Scientist: A tryptophan sits on one helix of our target, the gammaproteobacterial damage-inducible protein DinB, with a leucine one turn away. We start from a nanobody, numbered sequentially along its chain.

Target: MQFAKAFQYKKWANRNLLDYGEQQFSKLPESDGTFFIRILNHTTVVDSLFISRILGEPEKYRGDNTVETPTLSALRDTMNLNDSWLVHYAESAS

Starting nanobody: EVQLVESGGGLVQPGGSLRLSCVGSGRTLKDYFMGWYRQAPGQEPEFLARIIPGVYITYADSVKGRFTISRDLAKSTVYLQMDYLKPEDTAVYYCNALSAYSPAQAWGQGTQVTVSS

In silico complex, binder last:
């Protein structure tokens, strides 16, 4: 499996999870919605640390998640930016 | 392609403050990882700060606690607030934009900051 294909799959999977969450969000108890968002948000923090390492910049964020829980819309924007950057990085490295 | 123009540099006394601005044009800044660098003559460029949108801001140890990066998307502007300036902060300061959707990056022309009595 090519390096870029793994990141392309991850981007696709994240988009599908966000689309599913958007469809189901109003039907979930608040705690389940928060848990869903925070699990995905954790992956954006991990990916951001990886981006900083690729750039050779400090990766000194002191946590595995953000203090505040983003809205689903804000999470989508964050994940799209990070996933898109990583796909383009992986494509240029292949 | 985004075009970046820095401003707000100048002469300031030690202990003073300056706020640098970086105005972007051609594209909205929300799709960019915005940052600041500086370079003194004869030295390599030094990373100062970067915004990873929605996740965190990171700073070089040399400026953490004294410098603050922020952005105002409505004004297409990124700021660097610099407090407690020291003579070693004297340099040309550059704004940098990394695209989240391609490997391209952009740099401004720089603005001079001089910290001296």
């Amino acid at each position: 499996m090519q390096f870029a294909k793994a990141f392309q799959y991850k981007k696709w999977a994240n988009r599908n999870l966000l689309d599913y969450g958007e469809q189901q969000f109003s039907k979930l108890p608040e705690s389940d919605g928060t848990f869903f968002i925070r699990i995905l948000n954790h992956t954006t923090v991990v990916d951001s640390l990886f981006i900083s390492r690729i750039l050779g910049e400090p990766e000194k964020y002191r946590g595995d998640n953000t203090v505040e829980t983003p809205t689903l819309s804000a999470l989508r924007d964050t994940m799209n930016l990070n996933d898109s950057w990583l796909v383009h990085y992986a494509e240029s490295a292949s | 392609e985004v075009q970046l123009v820095e401003s707000g540099g100048g002469l300031v006394q030690p202990g003073g403050s300056l706020r640098l601005s970086c105005v972007g044009s051609g594209r909205t800044l929300k799709d960019y990882f915005m940052g600041w660098y500086r370079q003194a003559p004869g030295q390599e460029p030094e990373f100062l700060a970067r915004i990873i949108p929605g996740v965190y801001i990171t700073y070089a140890d040399s400026v953490k606690g004294r410098f603050t990066i922020s952005r105002d998307l409505a004004k297409s502007t990124v700021y660097l607030q610099m407090d407690y300036l020291k003579p070693e902060d004297t340099a040309v300061y550059y704004c940098n934009a990394l695209s989240a959707y391609s490997p391209a990056q952009a740099w401004g022309q720089g603005t001079q900051v001089t910290v001296s009595s």

What kind of evidence do we have?

Colleague: All structures and binding outcomes here are computed predictions, not experimental measurements. Each trial is compared with the reference, the best design so far.

Scientist: What do I52T and Y56L in CDR2 do, together with A100P in CDR3?

Colleague: They rank far lower, with no reliable binding arrangement. Binder Tyr56 has hydrogen bonds to target Ser48, Leu49 and Ser52, and binder Ala100 pairs its backbone with target Trp85. Leucine lacks the hydroxyl and proline the backbone NH, so either could contribute.

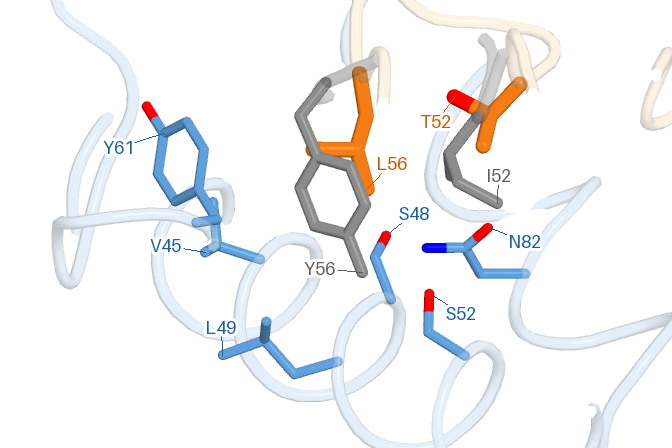
Y56L and I52T overlaid on the reference pose near target Ser48, Leu49 and Ser52, with old side chains gray, new ones orange and target residues blue. Each close-up shows one of several predicted models, with close polar atoms joined by dashes; the discussion ignores those that don't recur across predictions.

Scientist: And Y101M with S102H, both in CDR3?

Colleague: The predicted effect is strongly negative. Binder Tyr101 lies against target Leu81 and Ser84, while binder Ser102 only grazes target His88. Flexible methionine may replace a flat ring poorly, though the variant's placement is too uncertain to tell.

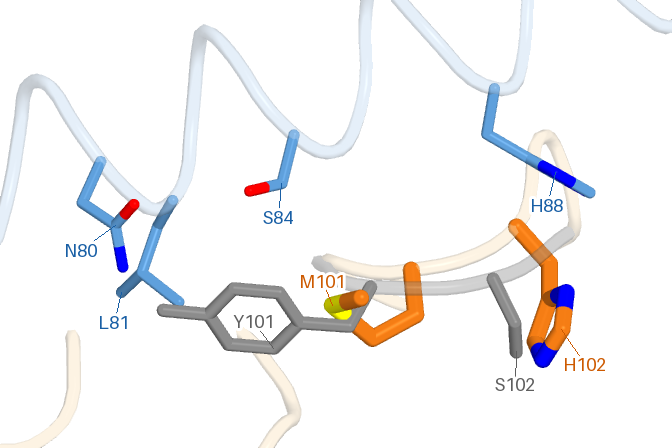
Y101M and S102H near target Leu81, Ser84 and His88.

Scientist: How about F33I in CDR1 with S102L?

Colleague: The calculation heavily disfavors them. Binder Phe33 covers a hydrophobic patch of target Ile51, Leu81 and Trp85. Shorter, branched isoleucine may not span it, but no dependable model emerges.

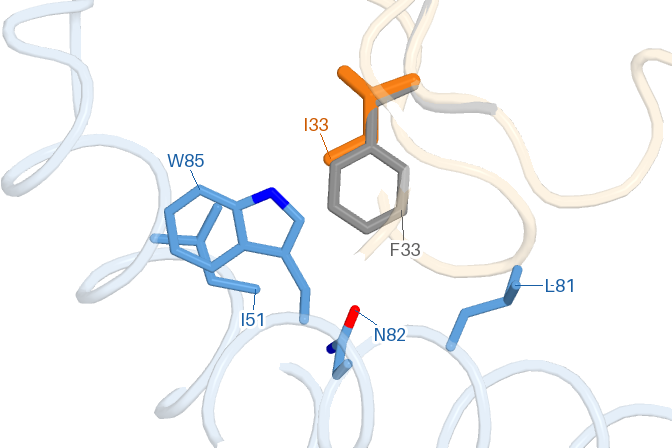
F33I overlaid on the reference pose near target Ile51, Leu81 and Trp85.

Scientist: Suppose we combine R50K, P53Q and T58V in CDR2 with Y101S?

Colleague: That is predicted to be very damaging, leaving no credible complex. Binder Arg50 forms a salt bridge with target Glu57, and lysine keeps the charge but not the forked hydrogen-bonding group. Serine also removes the ring beside target Leu81, so the cause is unresolved.

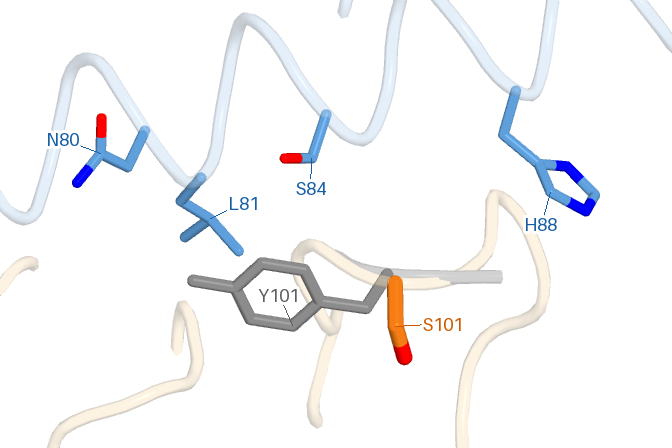
Y101S near target Asn80, Leu81 and Ser84.

Scientist: What of K30F and D31L in CDR1, plus L98V in CDR3?

Colleague: They rank much lower. Both CDR1 residues merely brush target Leu81, and making them hydrophobic yields no convincing fit. Binder Leu98 rests on target Leu55, which shorter valine might struggle to reach.

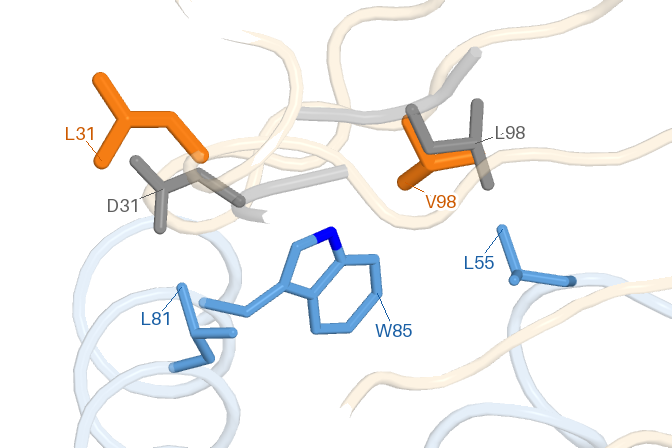
L98V and D31L near target Leu55, Leu81 and Trp85.

Scientist: And I52L with V55I in CDR2?

Colleague: They are predicted to be tolerated, ranking about level, so the reference stays. Binder Leu52 settles against target Ser48, but binder Ile55 loses valine's hold on target Val45 and Ser48. The tyrosine next door also gives up hydrogen bonds, suggesting this loop can trade contacts.

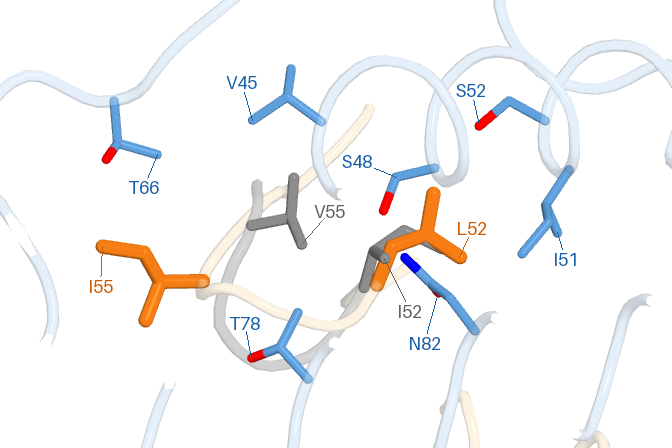
V55I and I52L near target Val45, Ser48 and Ser52.

Scientist: How do F33W, P53Q, G54H and S99Y fare?

Colleague: Their predicted effect is sharply negative. All four enlarge side chains, in all three CDRs, facing target Thr78, Leu81 or Trp85. Crowding is plausible, although there is no trustworthy structure to confirm it.

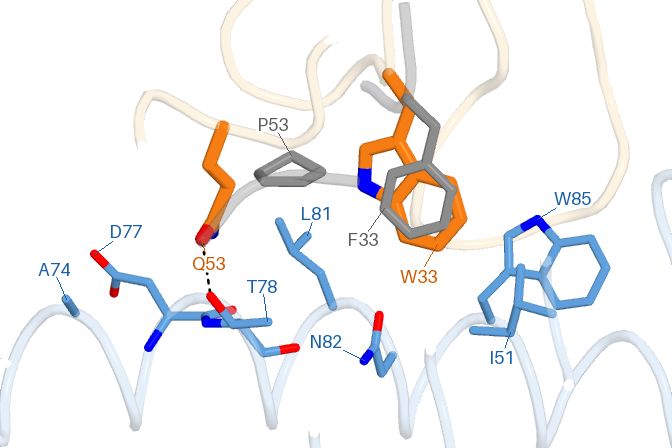
F33W and P53Q near target Thr78, Leu81 and Trp85.

Scientist: What about P53G, Y101H and S102P?

Colleague: The set ranks lower. Binder Gly53 gains a backbone hydrogen bond to target Thr78, but binder His101 and Pro102 make no lasting contact. The smaller, more polar histidine may suit target Leu81 less well than tyrosine, or proline may distort CDR3.

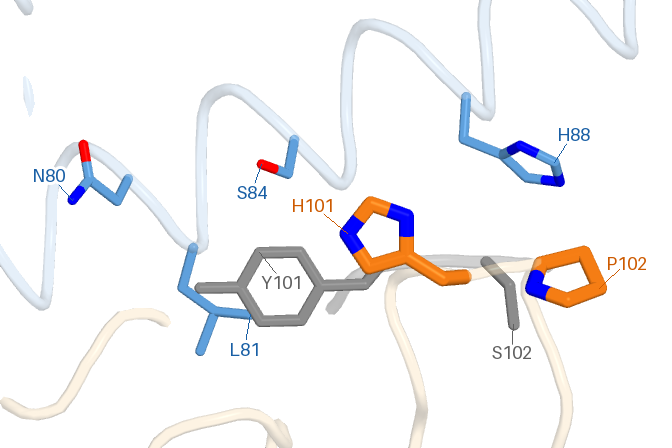
Y101H and S102P near target Leu81, Ser84 and His88.

Scientist: And D31M, P53R, Y56S and S99W?

Colleague: The calculation strongly disfavors these, and the binder finds no clear placement. Arginine puts a long, charged chain where proline meets hydrophobic target Leu81, and serine removes the ring lying on target Leu49 and Tyr61. Either could hurt.

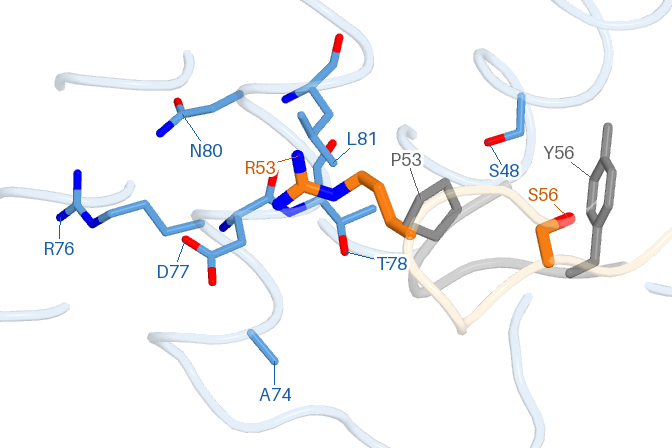
Y56S and P53R overlaid on the reference pose near target Ser48, Thr78 and Leu81.

Scientist: What happens with P53G and V55Q?

Colleague: The pair ranks higher and becomes the reference. Binder Gly53 exchanges proline's contact with target Leu81 for a backbone hydrogen bond to target Thr78, while binder Gln55 only skims that threonine. Binder Ile52 now meets target Ser48 and Ile51, so a more flexible CDR2 may be reseating itself. Since P53G also appears in the lower-ranked set with Y101H and S102P, those CDR3 mutations look the likelier cost there.

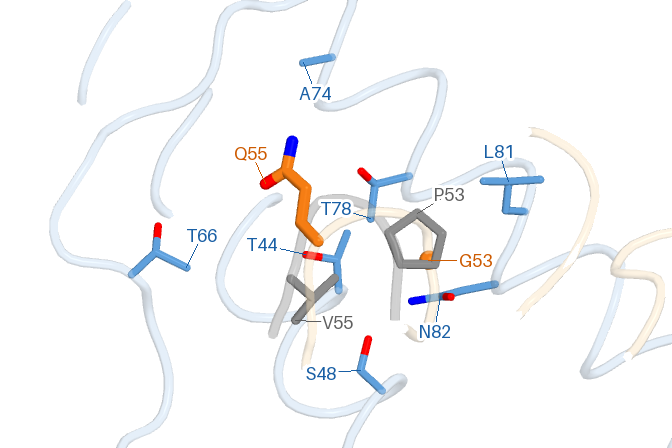
V55Q and P53G near target Ser48, Thr78 and Leu81.

Scientist: From there, what about R50Q, G53M and Y101R?

Colleague: The calculation disfavors them by a wide margin and gives no firm arrangement. Glutamine cannot form a salt bridge with target Glu57, methionine adds bulk beside target Thr78, and arginine replaces the ring on target Leu81 with a charge.

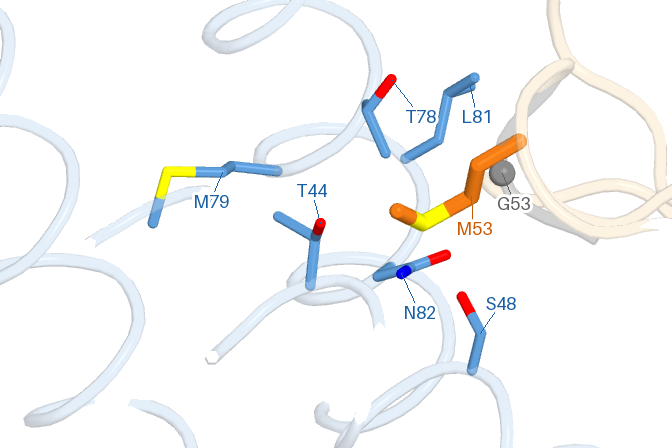
G53M overlaid on the reference pose near target Thr78, Leu81 and Asn82.

Scientist: And I52M, T58A and L98I?

Colleague: The predicted effect is positive, and all three enter the reference. Binder Met52 keeps the contacts with target Ser48, Ile51 and Ser52, binder Ile98 stays on target Leu55, and binder Ala58 loosens from target Glu59. The backbone bond to target Thr78 shifts from binder Gly53 to Gly54, and binder Gln55 moves against that threonine. These modest changes don't clearly explain the gain.

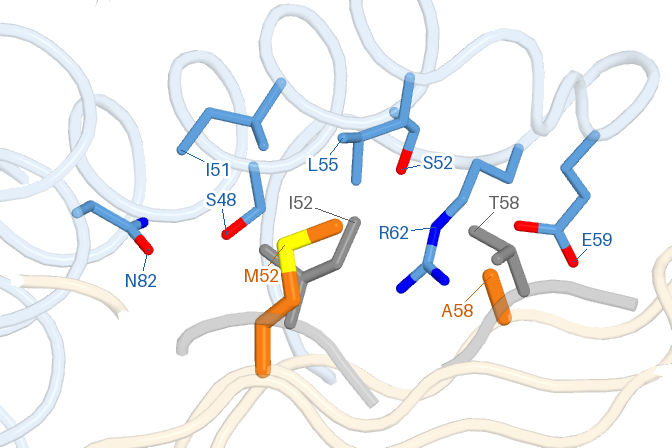
I52M and T58A near target Ser48, Ile51 and Glu59.

Scientist: How do G54S, Y56L and S102G compare?

Colleague: Their predicted effect is neutral, and they are not kept. Binder Ser54 adds a hydrogen bond to target Asp77, and binder Leu56 leaves the tyrosine's site for target Thr44, Val45 and Thr78. Binder Gln55 loses its bond to that threonine, so gains and losses may cancel. Y56L alone is therefore a doubtful explanation for the earlier drop alongside I52T and A100P.

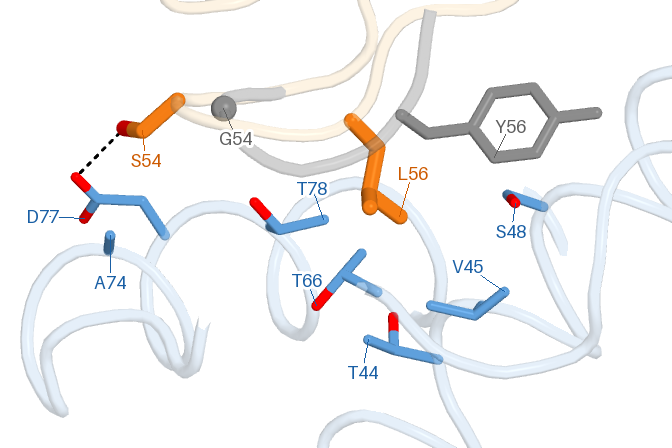
Y56L and G54S near target Val45, Asp77 and Thr78.

Scientist: What about G53S and G54S, with Y101F and Q105R in CDR3?

Colleague: They are predicted to be advantageous and are carried forward. Binder Ser53 nestles against target Thr78, though binder Ser54 loses glycine's backbone bond there. Binder Phe101 keeps target Leu81 and Ser84 and adds Asn80, suggesting the ring matters more than the hydroxyl. Binder Arg105 hardly reaches target Leu55, and binder Tyr56 gains a hydrogen bond to target Arg62. No single mutation can take the credit.

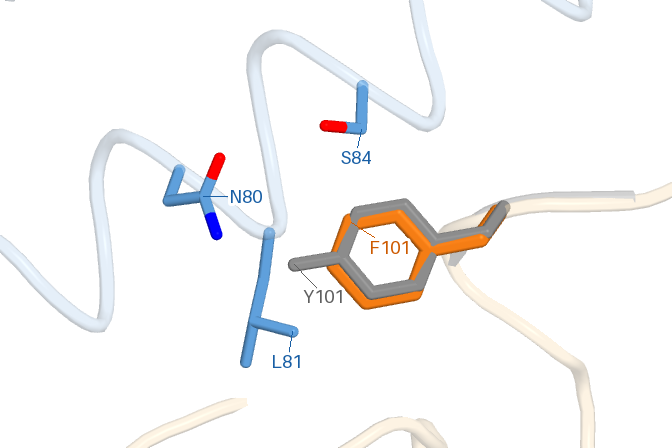
Y101F near target Asn80, Leu81 and Ser84.

Scientist: And R50G with I57E in CDR2?

Colleague: They rank far lower, without a believable complex. Glycine removes the binder's salt bridge to target Glu57. The new glutamate, at a position whose backbone bonds to target Arg62, adds negative charge near an acidic loop, so electrostatics may be responsible.

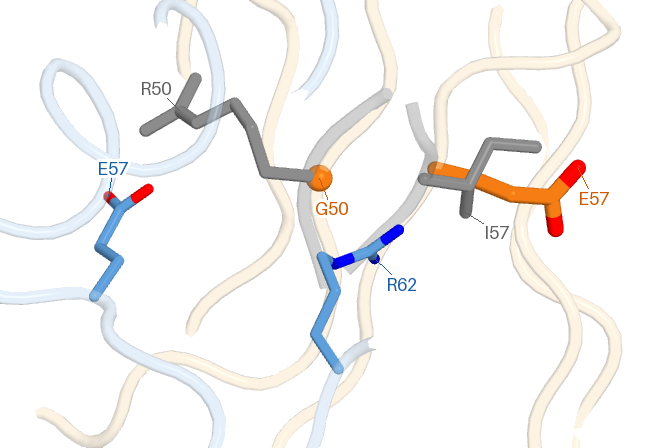
I57E and R50G overlaid on the reference pose near target Glu57 and Arg62.

Scientist: What do S53G, Y56L and F101Y do?

Colleague: They are predicted to be tolerated without a gain, leaving the reference unchanged. Binder Gly53 eases off target Thr78, binder Tyr101 loses target Asn80, and binder Leu56 again turns toward target Thr44, Val45 and Thr78. New binder contacts with target Pro58 and Lys60 may compensate.

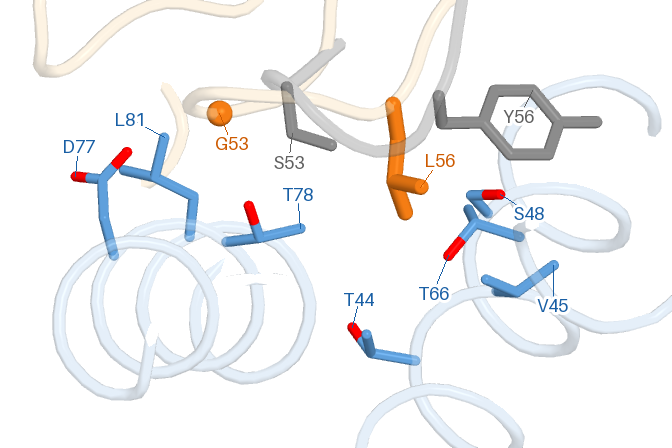
Y56L and S53G near target Thr44, Val45 and Thr78.

Scientist: And M52L, S53P, Q55V and S102G?

Colleague: The predicted effect is large and negative. Binder Pro53 gains contacts, including target Leu81 and Asn82, but binder Leu52 loses target Ile51. Binder Val55 drops out of the interface, forfeiting glutamine's hydrogen bonds to target Asn41 and Thr78, and binder Tyr56 loses its bond to target Arg62. Those polar links may outweigh the added packing.

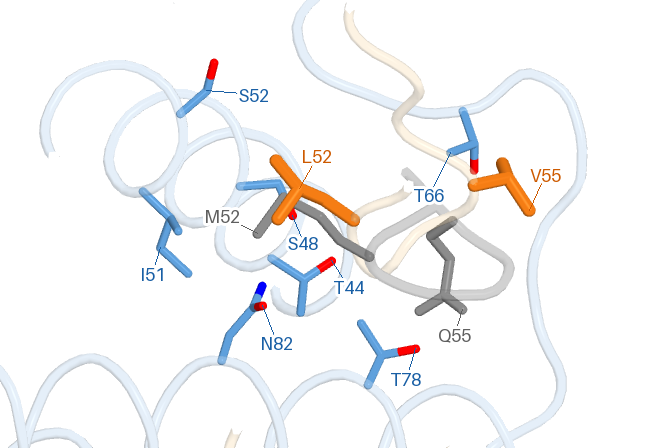
Q55V and M52L near target Ser48, Ile51 and Thr78.

Scientist: Which design comes out best overall?

Colleague: The one carrying I52M, P53S, G54S, V55Q, T58A, L98I, Y101F and Q105R. It ranks far higher than the start, with a confidently predicted interface.

Final nanobody: EVQLVESGGGLVQPGGSLRLSCVGSGRTLKDYFMGWYRQAPGQEPEFLARIMSSQYIAYADSVKGRFTISRDLAKSTVYLQMDYLKPEDTAVYYCNAISAFSPARAWGQGTQVTVSS

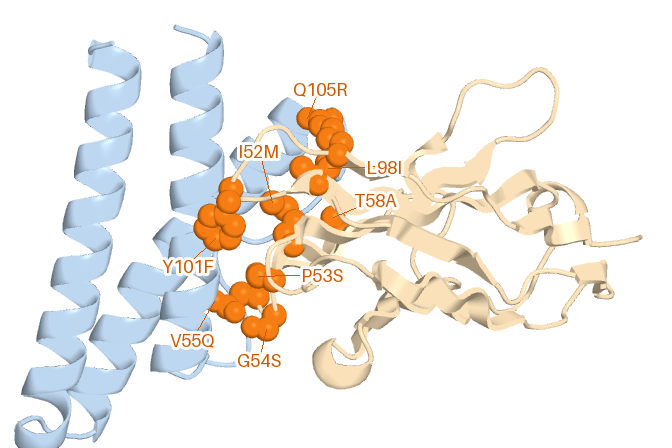
The whole final complex, with the target pale blue, the binder pale orange and side chains that differ from the start as orange spheres.

Scientist: So what does this target want from a binder?

Colleague: The predictions favor hydrophobic cover on its helices: binder Phe33 on target Leu81 and Trp85, phenylalanine or tyrosine at binder position 101, and leucine or isoleucine at 98 against target Leu55. Binder Ala100 supplies a backbone bond to target Trp85. At the acidic loop, they favor binder Arg50 and framework Tyr37 on target Glu57, with framework Lys64 on target Glu59.

In the binder's CDR2, they favor a hydrophobic residue such as methionine at 52, glycine or serine at 53 and 54, and glutamine at 55 reaching target Asn41 and Thr78. Position 56 accepts tyrosine or leucine. Since mutations come in groups, the cautions are inferences: avoid bulk at binder positions 53 and 54, proline at 100, and replacing Phe33, Arg50 or the six-membered ring at 101.